# Substitutions in an antibody Fv against KhpA

The target was the RNA-binding protein KhpA from Actinomycetes.

Target sequence: MLAQAVEHLIKNIVDFPDDVSVRSHENARGELLRVRVNPEDIGRVIGRNGRTANAVRTVAQAISDHKIRVDIMDVRR

Starting Fv, numbered sequentially along each chain: VH: EVTLKESGPALVKPTQTLTLTCTFSGFPFDDDGISIGWIRQPPGKALEWLANIWSYDLIAYNPSLKNRLTISKDTSKNQVVLTMTNMDPVDTATYYCARQTAEGAGVWGQGTMVTVSS VL: DIQMTQSPSSLSASVGDRVTITCLASEDINGNLAWYQQKPGKAPKLLIYAASNLYSGVPSRFSGSGSGTDYTLTISSLQPEDFATYYCQQDDLIPLTFGGGTKVEIK

Structure prediction before any mutation:
């Protein structure tokens, strides 16, 4: 399952893996993966100039047969 | 030539929502290495980063402004829009948009002064 | 969050002087440090990116150095047009943070 794979990746790059959750949302534009993380981990998951988050999106897109978007949120949003 | 220009109200009242538009030209907003960001500067004070948006819909917000900020883009209009809720006199500042790359923020708008006052 | 401490907060110098401004990060930023110049009433201008790279069109009297947590902007021979406030900014980790600024006044 794509969301579970992304959740595994994110848990391995953050300081608070127990706060990580990834939910899949489908709409007319494709599949949106909402990644919730501890607020102290948001910067690590995004990475410099968005590089880490874009790498996660690129991997997810490469193994999917449809459009993937990734949204990074803190656990309270 | 790459240009950005901020537009929005010069005056808002406390508790109102501020909406600022950054209109950009001279580049397509489709390169994964480019983001549009918002930075503000209160009179006589340092710069404060607010938010960035990338072409692939990644968004980052300054956590110190918890849930007050929303950023969006309309690439068909070459615009990025920032909204900031519950404005307060301490939010009085010049608001800039800038194009950010791996080389940092090389191109800035001229800025727009927003005063928050009764 | 990464705190950026800039010193001095202001300085006065004569035309031709070598000017040095320092920026201290609260944690290692891996050289991901930019320097901006801002004149009154104007938007900031990028001078230096990635600690030591001169941005296009910036005079060669500006240089940057440093690594880890300690960074320096140097103006080798201060010119009248260099009267401005200088900001460092880290772009290693979100949230992006700026130093408090250094106002350079020409004596």
């Amino acid at each position: 399952m794509l969301a579970q794979a992304v959740e595994h990746l994110i848990k391995n790059i953050v300081d608070f893996p127990d706060d990580v959750s990834v939910r899949s949302h489908e709409n007319a534009r494709g599949e949106l993966l909402r990644v919730r993380v501890n607020p102290e981990d948001i910067g690590r998951v995004i990475g410099r100039n968005g590089r880490t988050a874009n790498a996660v999106r690129t991997v997810a897109q490469a193994i999917s047969d449809h459009k993937i978007r990734v949204d990074i949120m803190d656990v309270r949003r | 030539e790459v240009t950005l220009k901020e537009s929005g109200p010069a005056l808002v009242k406390p508790t109102q929502t501020l909406t600022l538009t950054c209109t950009f030209s001279g580049f397509p907003f489709d390169d994964d290495g480019i983001s549009i960001g918002w930075i503000r500067q209160p009179p006589g004070k340092a710069l404060e980063w607010l938010a960035n948006i990338w072409s692939y819909d990644l968004i980052a917000y300054n956590p110190s402004l918890k849930n007050r900020l929303t950023i969006s883009k309309d690439t068909s209009k070459n615009q990025v829009v920032l909204t900031m809720t519950n404005m307060d006199p301490v939010d009085t500042a010049t608001y800039y948009c800038a194009r950010q790359t791996a080389e940092g923020a090389g191109v800035w708008g001229q800025g727009t002064m927003v005063t928050v006052s009764s | 969050d990464i705190q950026m401490t800039q010193s001095p907060s202001s300085l006065s110098a004569s035309v031709g002087d070598r000017v040095t401004i320092t920026c201290l990060a609260s944690e290692d930023i891996n050289g991901n440090l930019a320097w901006y110049q801002q004149k009154p009433g104007k938007a900031p201008k990028l001078l230096i990116y990635a600690a030591s790279n001169l941005y296009s069109g910036v005079p060669s009297r500006f240089s940057g150095s440093g690594s880890g947590t300690d960074y320096t902007l140097t103006i080798s021979s201060l010119q009248p047009e260099d009267f401005a406030t200088y900001y460092c900014q880290q772009d290693d980790l979100i949230p992006l943070t700026f130093g408090g600024g250094t106002k350079v006044e020409i004596k």

Every structure and binding outcome here came from prediction, not measurement.

## Heavy-chain D32E and light-chain N32A

The variant with heavy-chain D32E and light-chain N32A was predicted to bind worse than the start, which remained the working design. In CDR-H1, D32 had hydrogen-bonded to target N54 and formed a salt bridge with target R57. In CDR-L1, N32 had lain against target R48 and hydrogen-bonded to it. Glutamate lengthened the acid and alanine removed the amide, but the variant could not be placed reliably and their effects could not be separated.

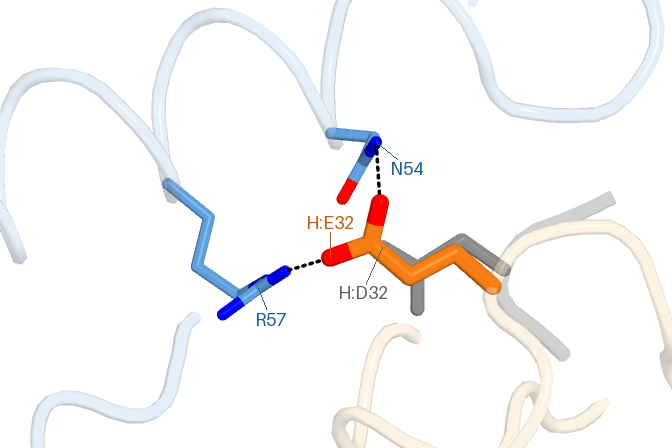
Heavy-chain D32E near target N54 and R57, with the old side chain gray, the new one orange and target residues blue. Throughout, dashed lines are the polar contacts of just the one model drawn; the discussion ignores those that don't recur across predictions.

## Heavy-chain I59Y

Heavy-chain I59Y was expected to bind more weakly than the working design. This CDR-H2 isoleucine had only grazed target I46 and I72. Tyrosine may have been too bulky there, although the modelled complex was too uncertain to show it.

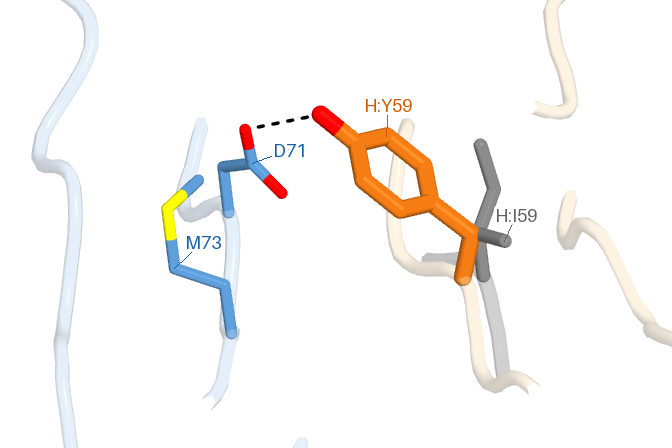
Heavy-chain I59Y with target D71 and M73.

## Heavy-chain A102Q and light-chain I94R

Together, heavy-chain A102Q and light-chain I94R hindered predicted binding. The backbone of A102 in CDR-H3 had hydrogen-bonded to target R48, while I94 in CDR-L3 had rested on target I46. No dependable pose emerged. Trading a hydrophobic contact for a positive charge near an arginine-rich surface was a plausible cost, but neither substitution was tested alone.

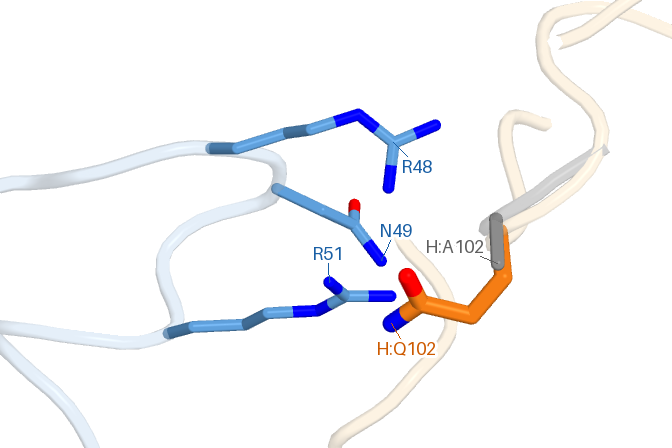
Heavy-chain A102Q overlaid on the earlier design's pose, with target R48, N49 and R51.

## Light-chain D92S

Light-chain D92S seemed to disfavor complex formation in the prediction. D92 in CDR-L3 had made only marginal contact with target R48, and the serine's position was uncertain, so direct contacts explained little. The acid may have contributed longer-range attraction to the basic target surface.

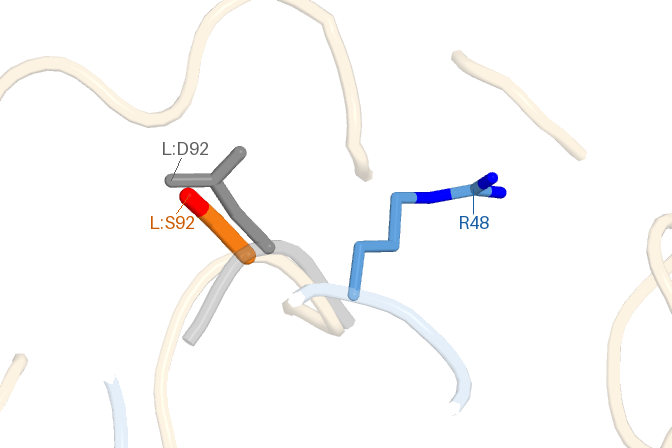
Light-chain D92S superposed on the earlier design's pose, with target R48.

## Heavy-chain D32A

The heavy-chain D32A variant was predicted to bind far worse and had no well-defined placement. Alanine could supply neither the hydrogen bond to target N54 nor the salt bridge to target R57. So large a loss from one substitution suggested that this carboxylate anchored CDR-H1 to the target helix.

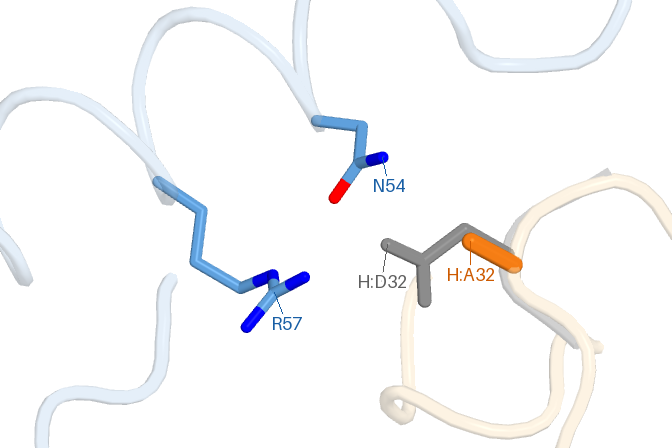
Heavy-chain D32A overlaid on the earlier design's pose, with target N54 and R57.

## Heavy-chain Y56F

Heavy-chain Y56F was expected to bind more tightly, and it became the working design. The CDR-H2 tyrosine had leaned on target N54 and R57 and hydrogen-bonded to the backbone of target G50. Phenylalanine kept the packing and gave up the bond. Apparently the ring was the useful part, and the hydroxyl's bond may not have repaid the cost of taking it out of water.

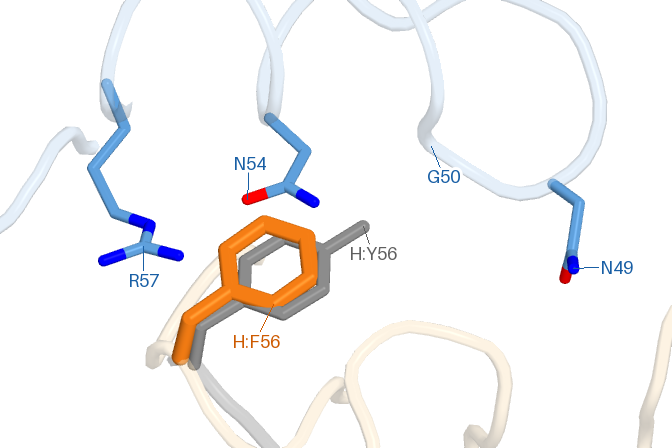
Heavy-chain Y56F with target N49, G50, N54 and R57.

## Light-chain N32K and D92Q

Light-chain N32K with D92Q severely hindered predicted binding and left no trustworthy pose. Both original residues had touched target R48, N32 closely and D92 lightly. Adding a positive charge and removing a negative one beside that arginine probably made the approach electrostatically unfavorable, though each substitution's share was unknown.

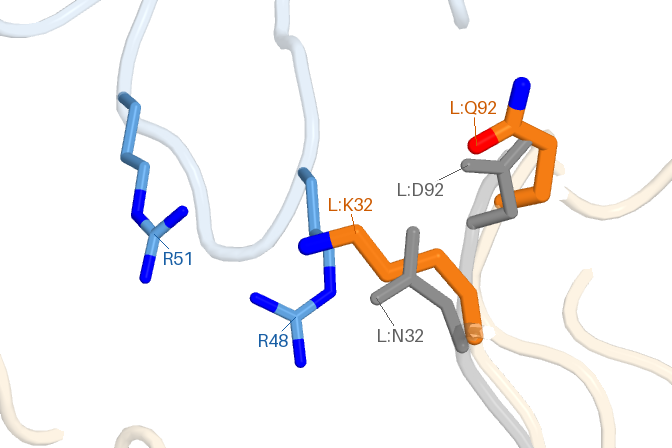
Light-chain N32K and D92Q superposed on the earlier design's pose, with target R48 and R51.

## Light-chain I94F

Relative to the working design, light-chain I94F was computed to favor complex formation, and it was carried forward with heavy-chain Y56F. Phenylalanine sat against target I46 as isoleucine had, while heavy-chain L58 lost its contact with that residue. The broader ring may have covered this hydrophobic spot better, but the contacts alone did not account for the gain.

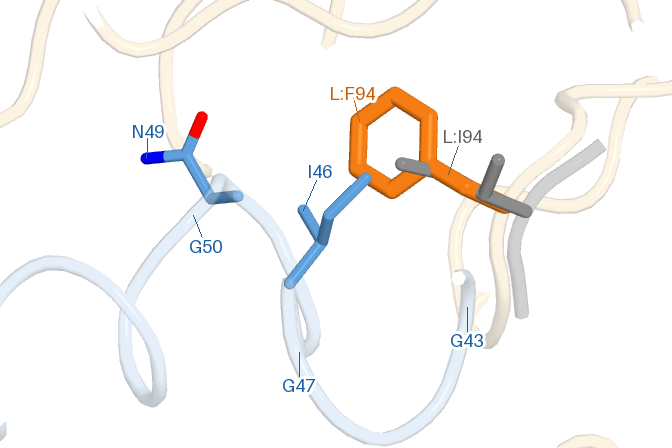
Light-chain I94F with target G43, I46, G47, N49 and G50.

## Heavy-chain F56S and T101Q

The variant with heavy-chain F56S and T101Q was predicted to bind worse. Serine still touched target R57 and gained a hydrogen bond to target N54, but the ring's packing against N54 was gone, as was the bond from heavy-chain D32 to that residue. Position 101 in CDR-H3 only brushed target N49 before and after. The contact changes thus centered on the lost ring, although T101Q could also have contributed.

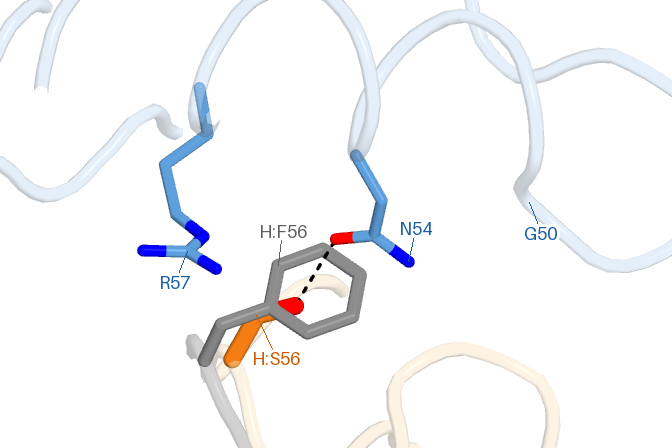
Heavy-chain F56S with target G50, N54 and R57.

## Heavy-chain I59M and light-chain N32Q

With heavy-chain I59M and light-chain N32Q, the Fv was expected to bind more weakly. Methionine stayed peripheral, skimming target D71 instead of I46 and I72. Glutamine lay against target R48 without the asparagine's hydrogen bond. R48 also lost its salt bridge to light-chain D91 and its bond to the heavy-chain A102 backbone, and heavy-chain D32 lost its bridge to target R57. The longer amide might have displaced R48, but the pairing left the cause open.

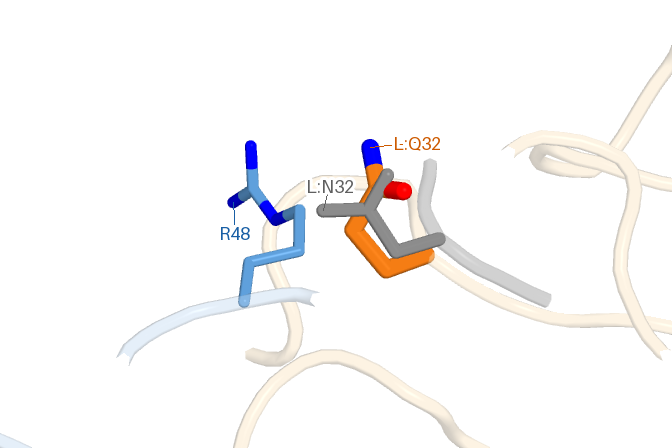
Light-chain N32Q with target R48.

## Heavy-chain F56L

Heavy-chain F56L greatly hindered predicted binding, and the Fv no longer settled into a credible orientation. Leucine was hydrophobic too, but its branched side chain presumably could not replace the flat aromatic face that had lain against target N54 and R57.

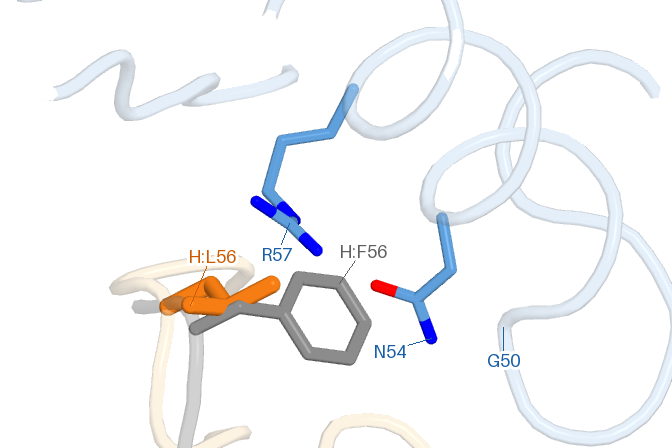
Heavy-chain F56L with target G50, N54 and R57.

## Light-chain F94Y

Light-chain F94Y seemed to leave modelled complex formation about the same, so the working design kept phenylalanine. Either ring rested on target I46. Heavy-chain L58 regained contact with that residue, while heavy-chain D57 lost contact with target R69. The added hydroxyl appeared to be tolerated without finding a partner on the target.

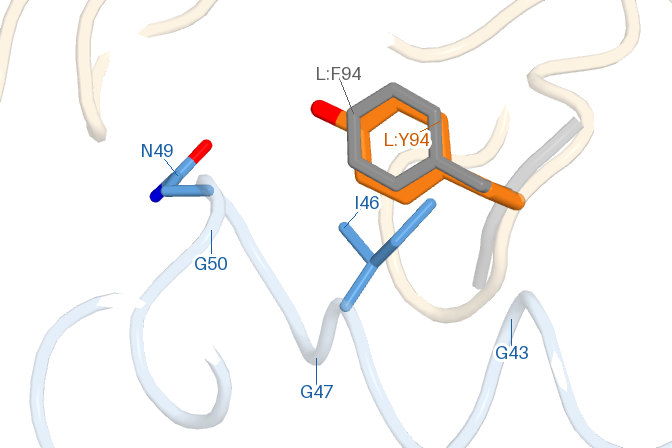
Light-chain F94Y with target G43, I46, G47, N49 and G50.

## Heavy-chain F56Q

The heavy-chain F56Q variant was predicted to bind far worse, with no reliable geometry to inspect. A flexible amide could in principle have hydrogen-bonded to target N54 or R57, but the result again suggested that these residues were better met by a rigid ring.

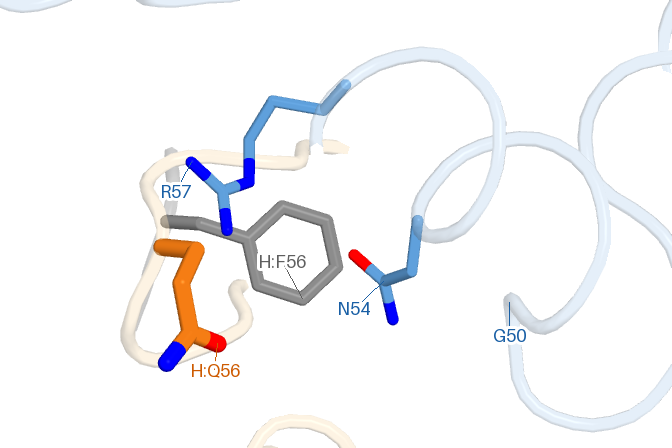
Heavy-chain F56Q with target G50, N54 and R57.

## Light-chain D91Y

Light-chain D91Y was expected to bind much more weakly than the working design. D91 in CDR-L3 had formed a salt bridge with target R48. Tyrosine removed the charge and added bulk, and with the complex poorly defined, either could have been responsible.

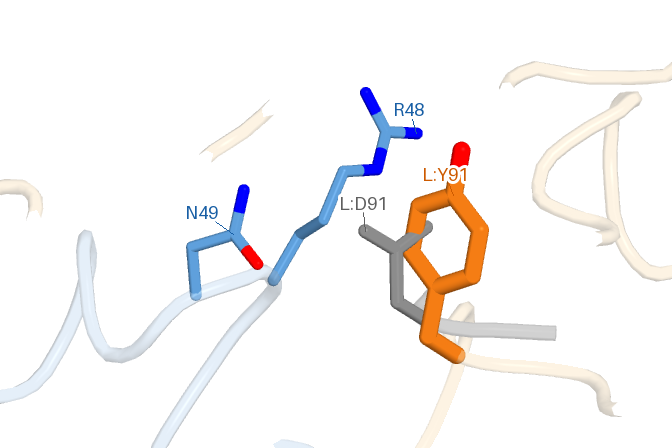
Light-chain D91Y with target R48 and N49.

## Heavy-chain A102D and light-chain F94Y

Heavy-chain A102D with light-chain F94Y helped predicted binding, and both entered the working design. The aspartate kept the backbone hydrogen bond to target R48 and added salt bridges to target R48 and R51 and a hydrogen bond to target N49. Heavy-chain W54 also gained a bond to N49, while light-chain Y94 stayed on target I46. Because F94Y alone had been neutral in the same background, the gain most likely came from placing an acid within reach of those arginines.

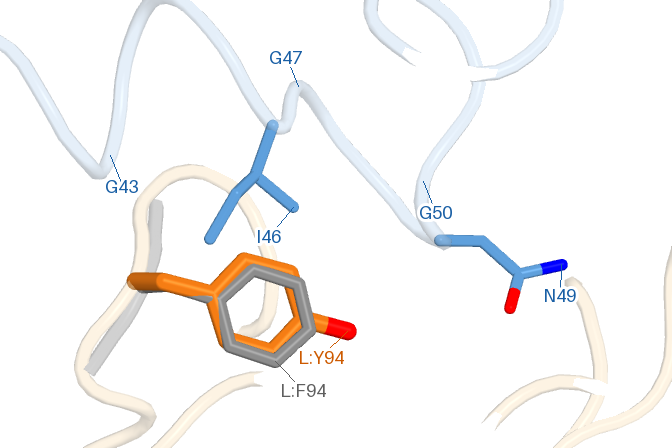
Light-chain F94Y with target G43, I46, G47, N49 and G50.

## Light-chain N32S

Light-chain N32S was computed to disfavor complex formation. Serine still hydrogen-bonded to target R48 but no longer lay along it, suggesting that the bond alone did not replace what asparagine provided.

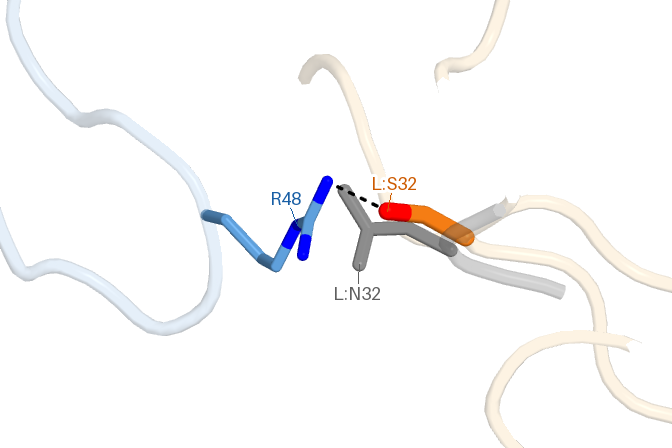
Light-chain N32S with target R48.

## Light-chain N32A

The light-chain N32A variant was predicted to bind worse. Alanine retained contact with target R48 but could not hydrogen-bond to it, and heavy-chain D102 lost its backbone bond and salt bridge to the same arginine. Asparagine had probably helped hold R48 where CDR-H3 could engage it.

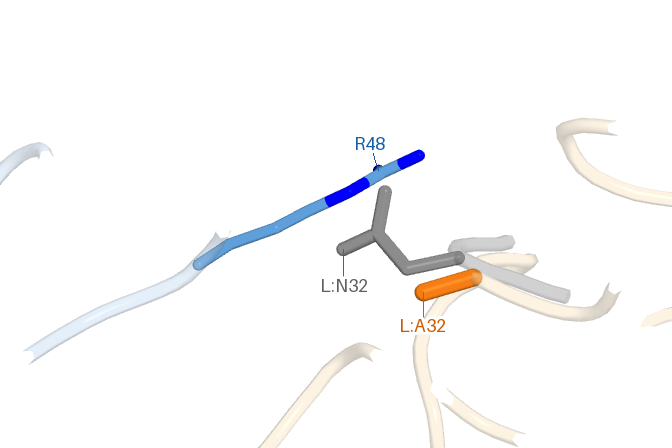
Light-chain N32A with target R48.

## The final design and what KhpA favored

The best design carried heavy-chain Y56F and A102D and light-chain I94Y, the last reached by way of phenylalanine. It was predicted to bind far better than the start, with moderate confidence in the modelled interface.

Final sequence: VH: EVTLKESGPALVKPTQTLTLTCTFSGFPFDDDGISIGWIRQPPGKALEWLANIWSFDLIAYNPSLKNRLTISKDTSKNQVVLTMTNMDPVDTATYYCARQTDEGAGVWGQGTMVTVSS VL: DIQMTQSPSSLSASVGDRVTITCLASEDINGNLAWYQQKPGKAPKLLIYAASNLYSGVPSRFSGSGSGTDYTLTISSLQPEDFATYYCQQDDLYPLTFGGGTKVEIK

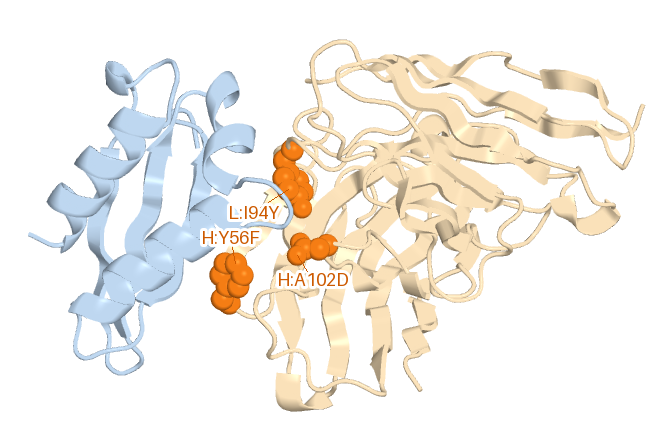
The final complex, with the target pale blue, the binder pale orange and side chains that differ from the start as orange spheres.

The predictions favored acids facing the target's arginines: heavy-chain D32 at R57, heavy-chain D102 at R48 and R51, and light-chain D91 at R48, with light-chain D92 retained nearby. At light-chain 32 they favored asparagine, the only residue tried that was seen both to pack against target R48 and to hydrogen-bond to it.

They also favored aromatic packing, with phenylalanine at heavy-chain 56 against target N54 and R57, and phenylalanine or tyrosine at light-chain 94 over target I46. Heavy-chain G33, W54 and L58 and light-chain L93 completed the interface but were never varied.

The clearest predicted penalties came from removing an interface acid, replacing the ring at heavy-chain 56 with a nonaromatic side chain, or changing light-chain N32. Tyrosine at heavy-chain 59 was also disfavored, as were variants that brought lysine or arginine to this basic surface, although those charges were tested only alongside other substitutions.